Interviewer: The binder, an antibody Fv, covers a strand, a loop and a neighbouring helix on a DUF6894 family protein from Bradyrhizobium.

The target sequence: MPRYVFRIRQGTYSSDVHVDLADHDAAWHEGAKVCSDLIRDVVEDLKDSPEWRLEVSDEADEPLYLFRLTAETFKKE

The starting design: VH: QVQLVQSGAEMKKPGSSVKVSCKASGGTFKLDIIDWVRQAPGQGLEWMGGIHVLFGVAKYAEKFQGRLTITADRATNTAYMELSSLRFEDTAIYYCARKIYDPKKSIWMYYWGQGTLVTVSS VL: DIVMTQSPLSLPVTPGEPASISCRSNQSLLDSEGKNRLNWYLQRPGQSPQVLIYFASNRQPGVPDRFSGSGSGTDFTLKISRVEAEDVGVYYCMQNLDMTATFGPGTKVDIK

Here is the predicted structure of the unmutated complex.
Amino acid sequence: MPRYVFRIRQGTYSSDVHVDLADHDAAWHEGAKVCSDLIRDVVEDLKDSPEWRLEVSDEADEPLYLFRLTAETFKKE
Amino acid sequence: QVQLVQSGAEMKKPGSSVKVSCKASGGTFKLDIIDWVRQAPGQGLEWMGGIHVLFGVAKYAEKFQGRLTITADRATNTAYMELSSLRFEDTAIYYCARKIYDPKKSIWMYYWGQGTLVTVSS
Amino acid sequence: DIVMTQSPLSLPVTPGEPASISCRSNQSLLDSEGKNRLNWYLQRPGQSPQVLIYFASNRQPGVPDRFSGSGSGTDFTLKISRVEAEDVGVYYCMQNLDMTATFGPGTKVDIK
């Protein structure tokens, strides 16, 4: 099975995970599943750390997919 | 409050298996990496393996390949390690540890369980 | 495999004086983002280990500022600017690249 690298990032948070999956399409679906699992836990933190990223690369470290969750706070005077 | 509470001490015979639990409270368990570290009497710390809960991916020190299994149960926020084919030299305190990122403060928080003494003797 | 060493293995100290512990890896501990995946731990007698420093130089909340970490790549140092009696115990460095970890052998810090 091909190996993929999933990199989760938010602020100084960084976690790299190696996962064996059938192909690139399986890697995309795994990324989407991770985002779905995490969205409720991550969204409250986006106020203070406004970008959460999941980067998916192949074994040669070539980028394949980027999943990004962001929130913006509009300033008042 | 963030806590890690481990199962109680175990007395085991050579050749048997032990399963130690590590229940997490506080924080978000599925975002964790849970590590297992042991310390034999009078010895230093030895990393055994760890699991990334979200992906369900475990890694093991080469020394323990084939006889250590690490799992996590998201429904109960509990990580487990099971060490089989126990030997006298497996007598040690077994710790679980987790790290949690606080995005509001941009800091890492590290927590250790209280330890579980496993004694292997005839 | 990554091998971690520490120097010295035993460090007698006088309260109020500085102390320094060296940690060396046989491979670079820089990750793909340029962060040094090196932590420092203290285990006081009879207690679970506690982290002092993560990413080579970041103090854990609640850790006194007399503790500082420095270094990059393969060579790292933990410094205690003024040793206190509560600082006795065993200090470990640990690498945690790529979801794996290796502890150094430990440095026992004791009062003279």
């Amino acid at each position: 099975m091909p190996r993929y690298v999933f990199r989760i990032r938010q602020g100084t948070y960084s976690s790299d995970v190696h996962v064996d999956l059938a192909d690139h399409d399986a890697a995309w679906h795994e990324g989407a599943k991770v985002c779905s699992d995490l969205i409720r836990d991550v969204v409250e933190d986006l106020k203070d750390s406004p970008e959460w990223r999941l980067e998916v690369s192949d074994e040669a470290d070539e980028p394949l997919y980027l999943f990004r969750l962001t929130a913006e706070t509009f300033k008042k005077e | 409050q963030v806590q890690l509470v481990q199962s109680g001490a175990e007395m085991k015979k050579p050749g048997s298996s032990v399963k130690v639990s590590c229940k997490a409270s506080g924080g978000t368990f599925k975002l964790d990496i849970i590590d297992w570290v042991r310390q034999a009497p009078g010895q230093g710390l030895e990393w055994m393996g760890g699991i990334h809960v979200l992906f369900g991916v475990a890694k093991y020190a080469e020394k323990f390949q084939g006889r250590l299994t690490i799992t996590a149960d998201r429904a109960t926020n509990t990580a487990y390690m099971e060490l089989s084919s126990l030997r006298f030299e497996d007598t040690a305190i077994y710790y679980c540890a987790r790290k949690i990122y606080d995005p509001k403060k941009s800091i890492w928080m590290y927590y250790w369980g209280q330890g579980t003494l496993v004694t292997v003797s005839s | 495999d990554i091998v971690m060493t520490q120097s010295p293995l035993s460090l007698p100290v006088t309260p109020g004086e500085p102390a320094s512990i060296s940690c060396r890896s046989n491979q670079s501990l820089l990750d793909s983002e340029g962060k040094n995946r090196l932590n420092w731990y203290l285990q006081r007698p009879g207690q679970s280990p506690q982290v002092l420093i993560y990413f080579a130089s970041n103090r854990q909340p609640g850790v006194p500022d007399r503790f500082s970490g420095s270094g990059s790549g393969t060579d790292f140092t933990l410094k205690i600017s003024r040793v206190e009696a509560e600082d006795v115990g065993v200090y470990y460095c640990m690498q945690n690249l790529d979801m794996t970890a290796t502890f150094g052998p430990g440095t026992k810090v004791d009062i003279k």

How should I read your answers?

Designer: Every structure and binding verdict is computed, not measured. H: and L: mark the binder's heavy and light chains, each numbered sequentially; residues without a prefix are the target's. Each mutant is compared with the parent sequence, the best so far.

Interviewer: Do glutamine in place of H:Ser106 and alanine in place of L:Glu33 make the association less stable?

Designer: No, it is predicted to become more stable. Serine only grazes Thr12, whereas the longer glutamine hydrogen-bonds to it and reaches Pro50. That may outweigh losing glutamate's salt bridge to Arg9. Both changes enter the parent sequence.

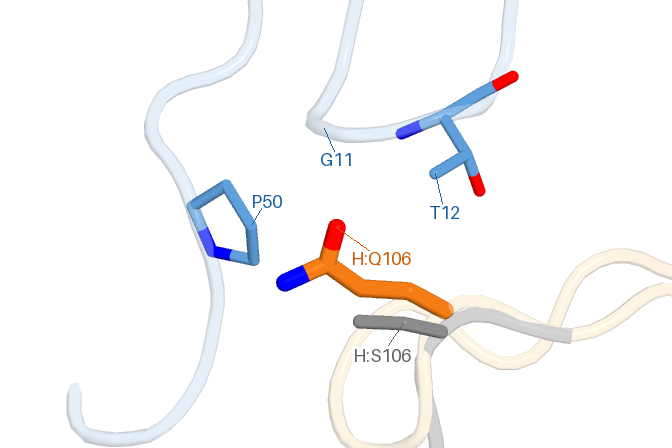
Glutamine in place of H:Ser106 near Thr12 and Pro50, with the old side chain gray, the new orange and target residues blue. Dashes in these pictures mark polar contacts in a single prediction; only those that persist from model to model count as bonds in the text.

Interviewer: Where do arginine in place of H:Lys30, tyrosine in place of L:Ala33 and lysine in place of L:Arg37 land?

Designer: Below the parent sequence, by prediction. Tyrosine adds contact with Arg9 and Ser14, but lysine loses the hydrogen bonds to Ser14. H:Arg30 keeps the Asp41 salt bridge while approaching the like-charged Arg40. Either drawback could matter.

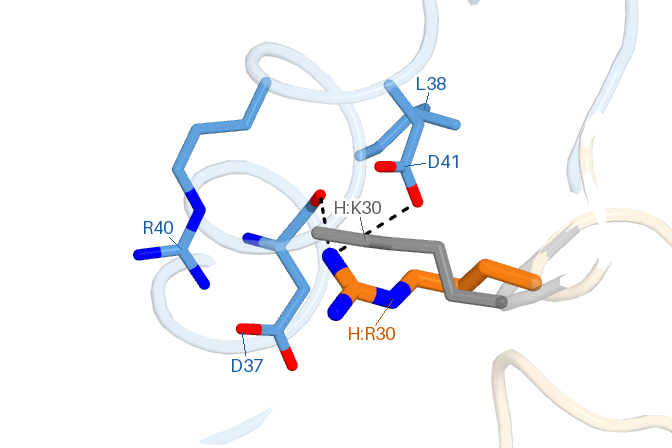
Arginine in place of H:Lys30, near Asp37, Arg40 and Asp41.

Interviewer: Would asparagine in place of H:Thr28, phenylalanine in place of H:Tyr101, serine in place of H:Pro103 and tyrosine in place of H:Trp108 strengthen the grip?

Designer: Yes, modelled binding strengthens. Phenylalanine gives up tyrosine's hydrogen bonds but still rests against Thr12 and Tyr13. New hydrogen bonds may compensate: H:Asn28 to Asp41, H:Ser103 to Asp45 and H:Tyr108 to the Ser14 backbone. All four carry forward.

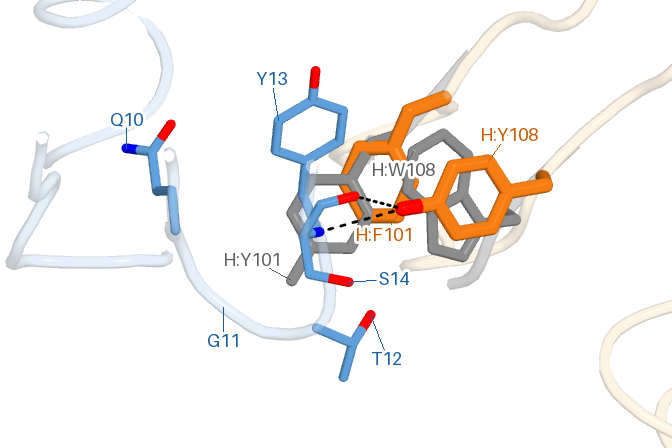
Phenylalanine in place of H:Tyr101 and tyrosine in place of H:Trp108, near Thr12, Tyr13 and Ser14.

Interviewer: Before I order arginine in place of H:Lys30, tryptophan in place of H:Phe55 and lysine in place of H:Ser103, do they hurt binding?

Designer: Yes, predicted binding suffers badly, despite new salt bridges to Asp37 and Asp45. Phenylalanine sits in a hydrophobic patch of Phe6, Ile8, Val17 and Val34; tryptophan spreads further, to Glu30 and the target's Leu54. It may be too bulky, but the contacts don't settle the cause.

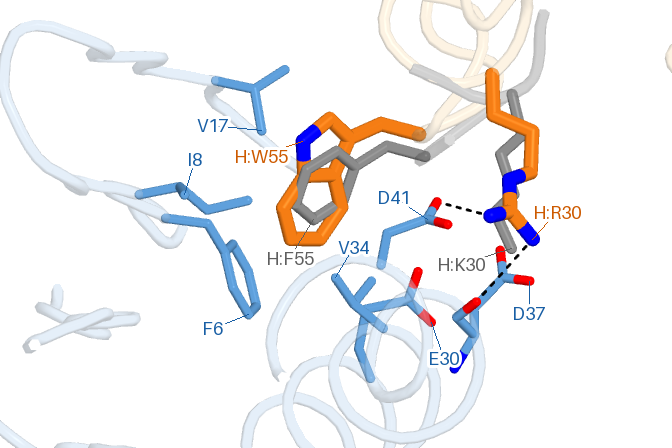
Tryptophan in place of H:Phe55 and arginine in place of H:Lys30, near Phe6, Val34 and Asp41.

Interviewer: Do valine in place of H:Phe55, arginine in place of H:Phe101 and valine in place of L:Ser32 destabilize the association?

Designer: Yes, severely in the prediction, which finds no reliable binding arrangement. New contacts cannot be read, but two aromatic rings disappear, along with the serine that hydrogen-bonds to Arg7, Arg9 and Asp16.

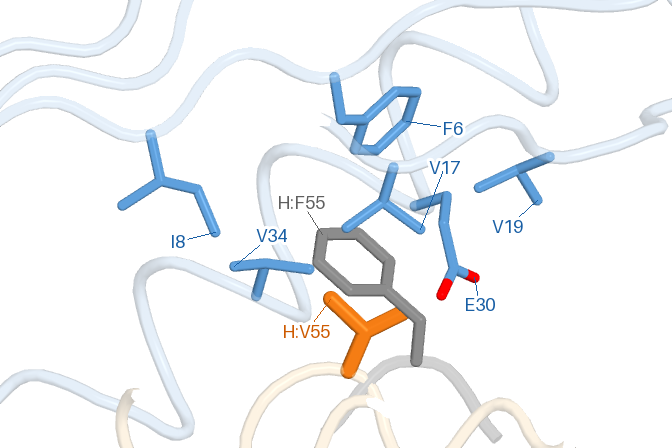
Valine in place of H:Phe55, with Phe6, Ile8, Val17 and Val34.

Interviewer: Where does the mutant with tyrosine in place of H:Phe101, proline in place of H:Ser103 and tryptophan in place of H:Tyr108 fall?

Designer: Far below the parent sequence, as computed. Tyrosine regains hydrogen bonds to the target's loop, but those from position 103 to Asp45 and 108 to Ser14 vanish, and H:Gln106 loses bonds to Thr12. Since H:Asn28 remains, these CDR-H3 positions probably contribute to the earlier gain as a group.

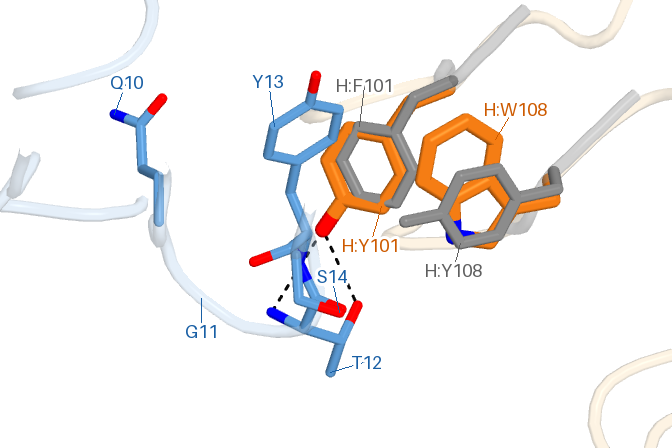
Tyrosine in place of H:Phe101 and tryptophan in place of H:Tyr108, near Thr12, Tyr13 and Ser14.

Interviewer: Would valine in place of H:Phe55 with tryptophan in place of H:Tyr108 tighten the grip?

Designer: No, the expected grip weakens. Valine touches Val17 and Val34 but falls short of Phe6 and Ile8, likely leaving the patch underfilled. Tryptophan keeps the Tyr13 contact without the bond to Ser14.

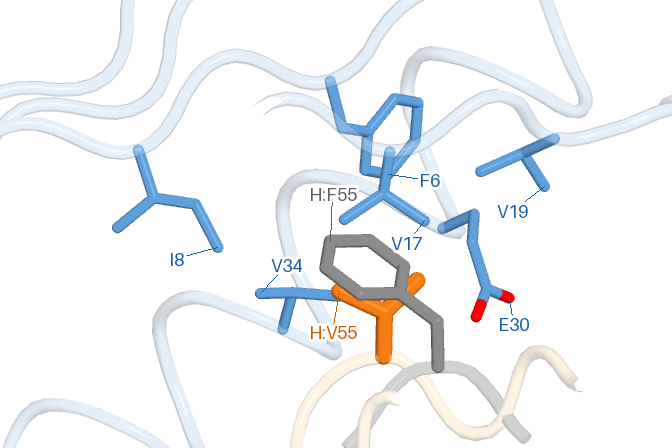
Valine in place of H:Phe55, beside Phe6, Ile8, Val17 and Val34.

Interviewer: Is there any harm in ordering glutamate in place of H:Lys99, arginine in place of L:Lys35 and glycine in place of L:Ala101?

Designer: No, they are predicted to help. Lysine only brushes Thr12 and Ser14, while arginine lies against Ser14 and hydrogen-bonds to its backbone. That is a plausible cause, though the other two, without lasting target contact, could act indirectly. All three join the parent sequence.

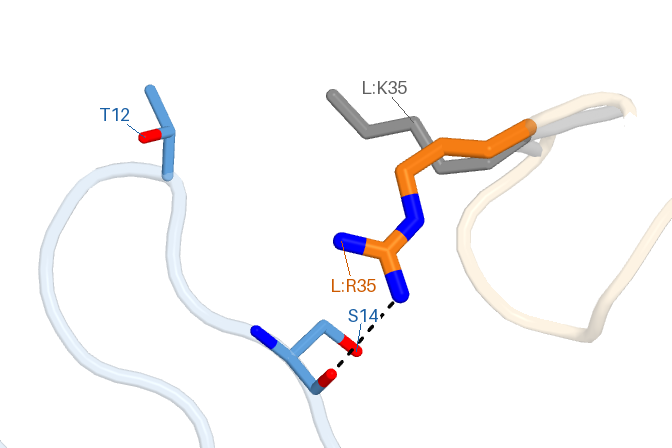
Arginine in place of L:Lys35, near Thr12 and Ser14.

Interviewer: Do serine in place of H:Leu31 and isoleucine in place of H:Phe101 make the complex less stable?

Designer: Yes, modelled stability drops sharply. Serine loses leucine's hydrophobic contact with Leu38, and isoleucine keeps Tyr13 but loses Thr12. Both changes appear to cover less of the target.

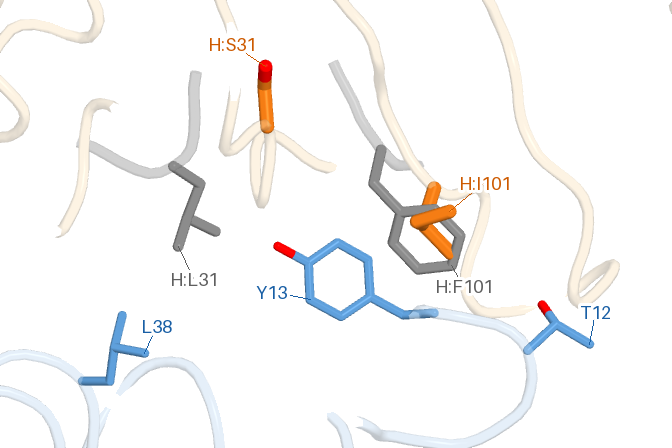
Isoleucine in place of H:Phe101 and serine in place of H:Leu31, with Thr12, Tyr13 and Leu38.

Interviewer: Where do asparagine in place of H:Gly56 and valine in place of L:Leu30 leave us?

Designer: On par in the prediction. Neither position steadily touches the target, before or after, and the parent sequence stays.

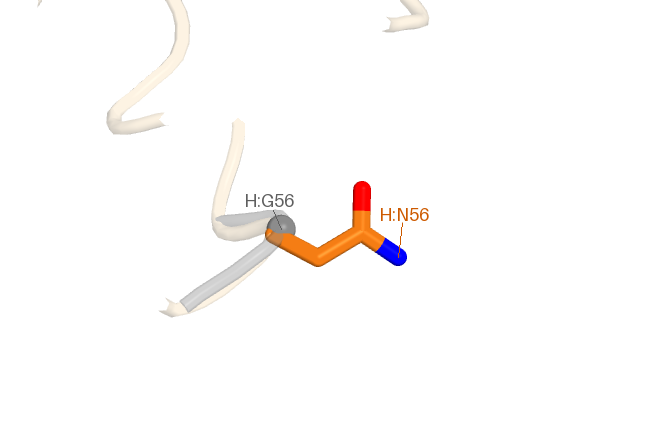
Asparagine in place of H:Gly56, with no target residue close enough to draw.

Interviewer: Would asparagine in place of H:Gly56, glycine in place of H:Met109 and leucine in place of L:Gln60 strengthen binding?

Designer: No, the computed grip weakens greatly. None contacts the target steadily, yet H:Gln106 loses a bond to Thr12 and H:Tyr108 its bond to Ser14. The asparagine is tolerated in the previous mutant, so I suspect the others; a flexible glycine might unsettle CDR-H3.

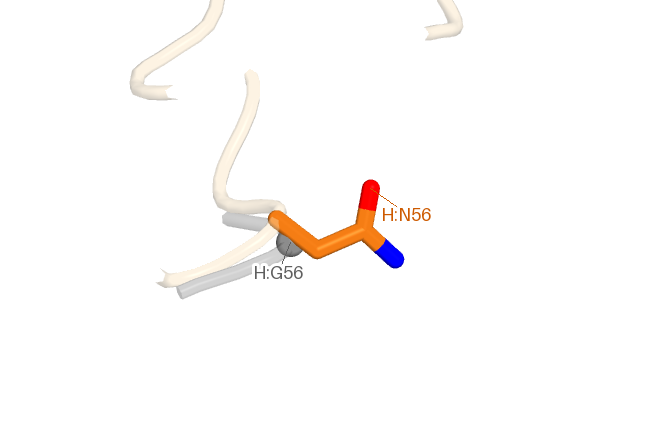
Asparagine in place of H:Gly56, with no target residue within drawing range.

Interviewer: Before I order tyrosine in place of H:Phe101 with serine in place of H:Gln106, does binding suffer?

Designer: Yes, it is predicted to. Tyrosine adds a hydrogen bond to Thr12, but the short serine forfeits glutamine's bonds to that same residue, apparently a poor trade.

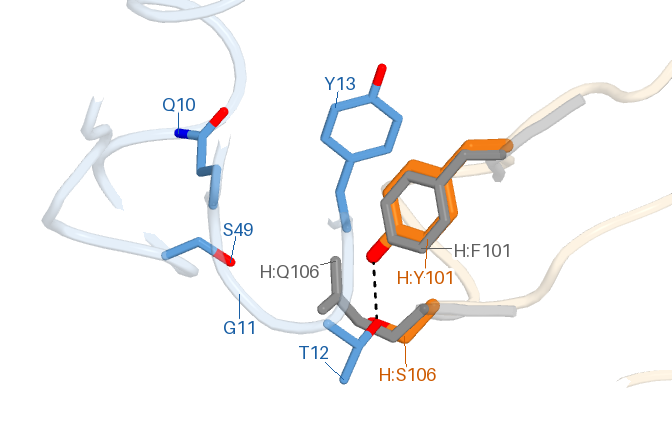
Tyrosine in place of H:Phe101 and serine in place of H:Gln106, near Thr12 and Tyr13.

Interviewer: Do tyrosine in place of H:Phe101, proline in place of H:Ser103, tryptophan in place of H:Tyr108 and aspartate in place of L:Ala33 lower stability?

Designer: Yes, predicted stability falls steeply. The heavy-chain trio again loses its bonds to Asp45 and the Ser14 backbone. Aspartate hydrogen-bonds to Ser14, which alanine only skims, but L:Asp31 now sits near Asp16, where repulsion is possible.

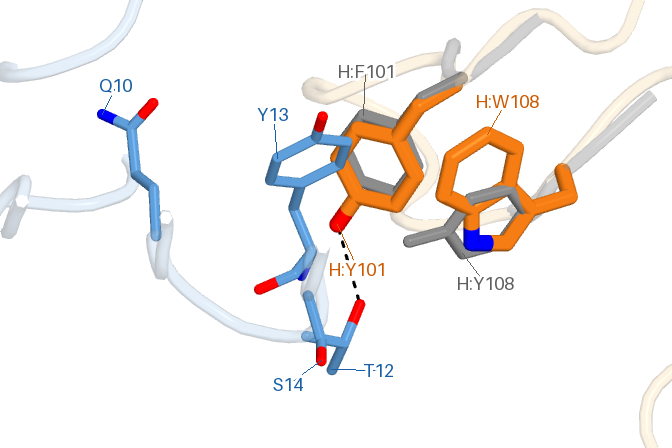
Tyrosine in place of H:Phe101 and tryptophan in place of H:Tyr108, beside Thr12, Tyr13 and Ser14.

Interviewer: How do threonine in place of H:Lys30, tyrosine in place of H:Phe55, glycine in place of L:Ser32 and phenylalanine in place of L:Arg35 compare?

Designer: Far below the parent sequence in the model. Threonine loses the Asp41 salt bridge, glycine the bonds to Arg9 and Asp16, and phenylalanine the bond to Ser14. Tyrosine trades Ile8 for Val19. No single loss can take the blame.

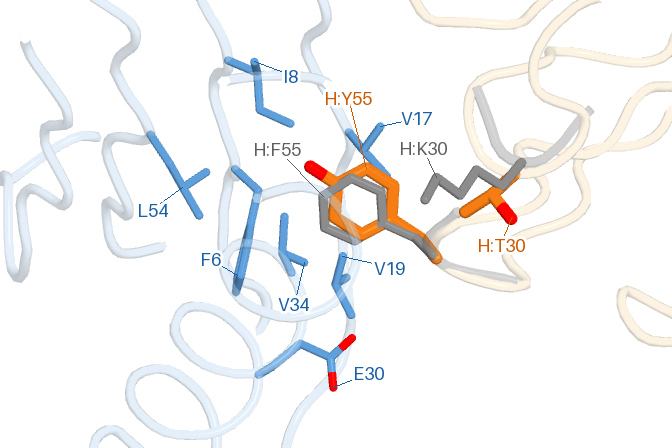
Tyrosine in place of H:Phe55 and threonine in place of H:Lys30, with Phe6, Ile8, Val19 and Val34.

Interviewer: Would proline in place of H:Leu54, tryptophan in place of H:Phe55 and aspartate in place of L:Ser32 improve the grip?

Designer: No, the predicted grip is much weaker. Tryptophan still occupies the patch, but proline abandons Asp37 and Leu38, and H:His52 loses Ser15 and Val17, suggesting a distorted CDR-H2. Aspartate pairs with Arg7 but faces the like-charged Asp16.

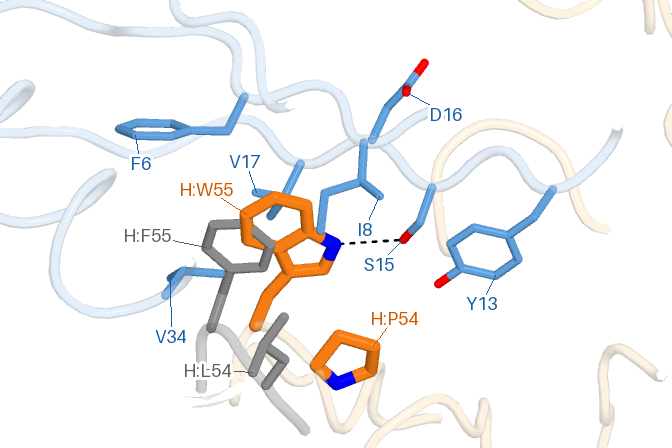
Tryptophan in place of H:Phe55 and proline in place of H:Leu54, near Phe6, Ser15 and Val17.

Interviewer: If I order serine in place of H:Phe55 and phenylalanine in place of H:Tyr108, do they hurt binding?

Designer: Yes, heavily by prediction, and the model cannot place the binder reliably. Presumably serine is too small and polar for the patch, while phenylalanine lacks a hydroxyl to offer Ser14.

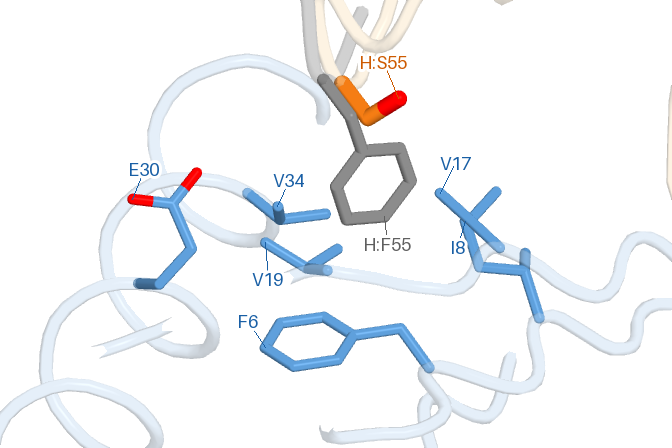
Serine in place of H:Phe55, with Phe6, Ile8, Val17 and Val34.

Interviewer: Which design comes out best overall?

Designer: The parent sequence built from the first, third and eighth mutants. It is predicted to bind far better than the start, with a confidently modelled interface.

Its sequence: VH: QVQLVQSGAEMKKPGSSVKVSCKASGGNFKLDIIDWVRQAPGQGLEWMGGIHVLFGVAKYAEKFQGRLTITADRATNTAYMELSSLRFEDTAIYYCAREIFDSKKQIYMYYWGQGTLVTVSS VL: DIVMTQSPLSLPVTPGEPASISCRSNQSLLDSAGRNRLNWYLQRPGQSPQVLIYFASNRQPGVPDRFSGSGSGTDFTLKISRVEAEDVGVYYCMQNLDMTGTFGPGTKVDIK

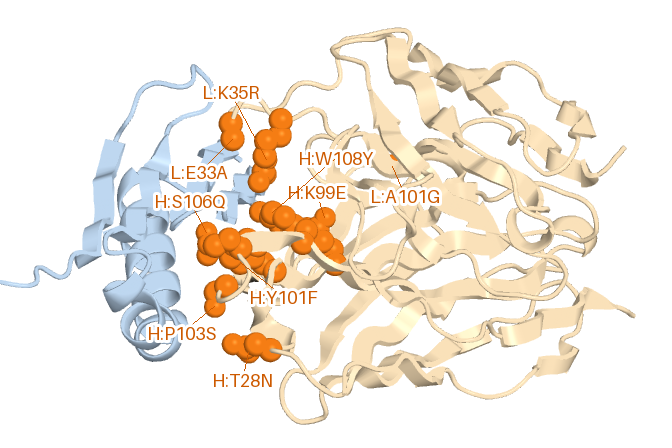
The whole final complex, with the target pale blue, the binder pale orange and side chains differing from the start as orange spheres.

Interviewer: What does this target want from a binder?

Designer: The predictions favor H:Phe55 in the hydrophobic patch, with H:Leu31 and H:Leu54 covering Leu38. Along the helix's acidic residues, they favor H:Lys30 for a salt bridge and the small polar H:Asn28 and H:Ser103 for hydrogen bonds. Around Thr12, Tyr13 and Ser14, they favor the ring of H:Phe101 plus hydrogen bonds from H:Gln106, H:Tyr108 and L:Arg35, while neutral L:Ser32 links Arg9 and Asp16.

They disfavor replacing H:Phe55 with anything tried, larger or smaller, adding negative charge near Asp16, and possibly loosening CDR-H3. These changes all come in groups, so each preference is an inference, and extra salt bridges alone do not guarantee better predicted binding.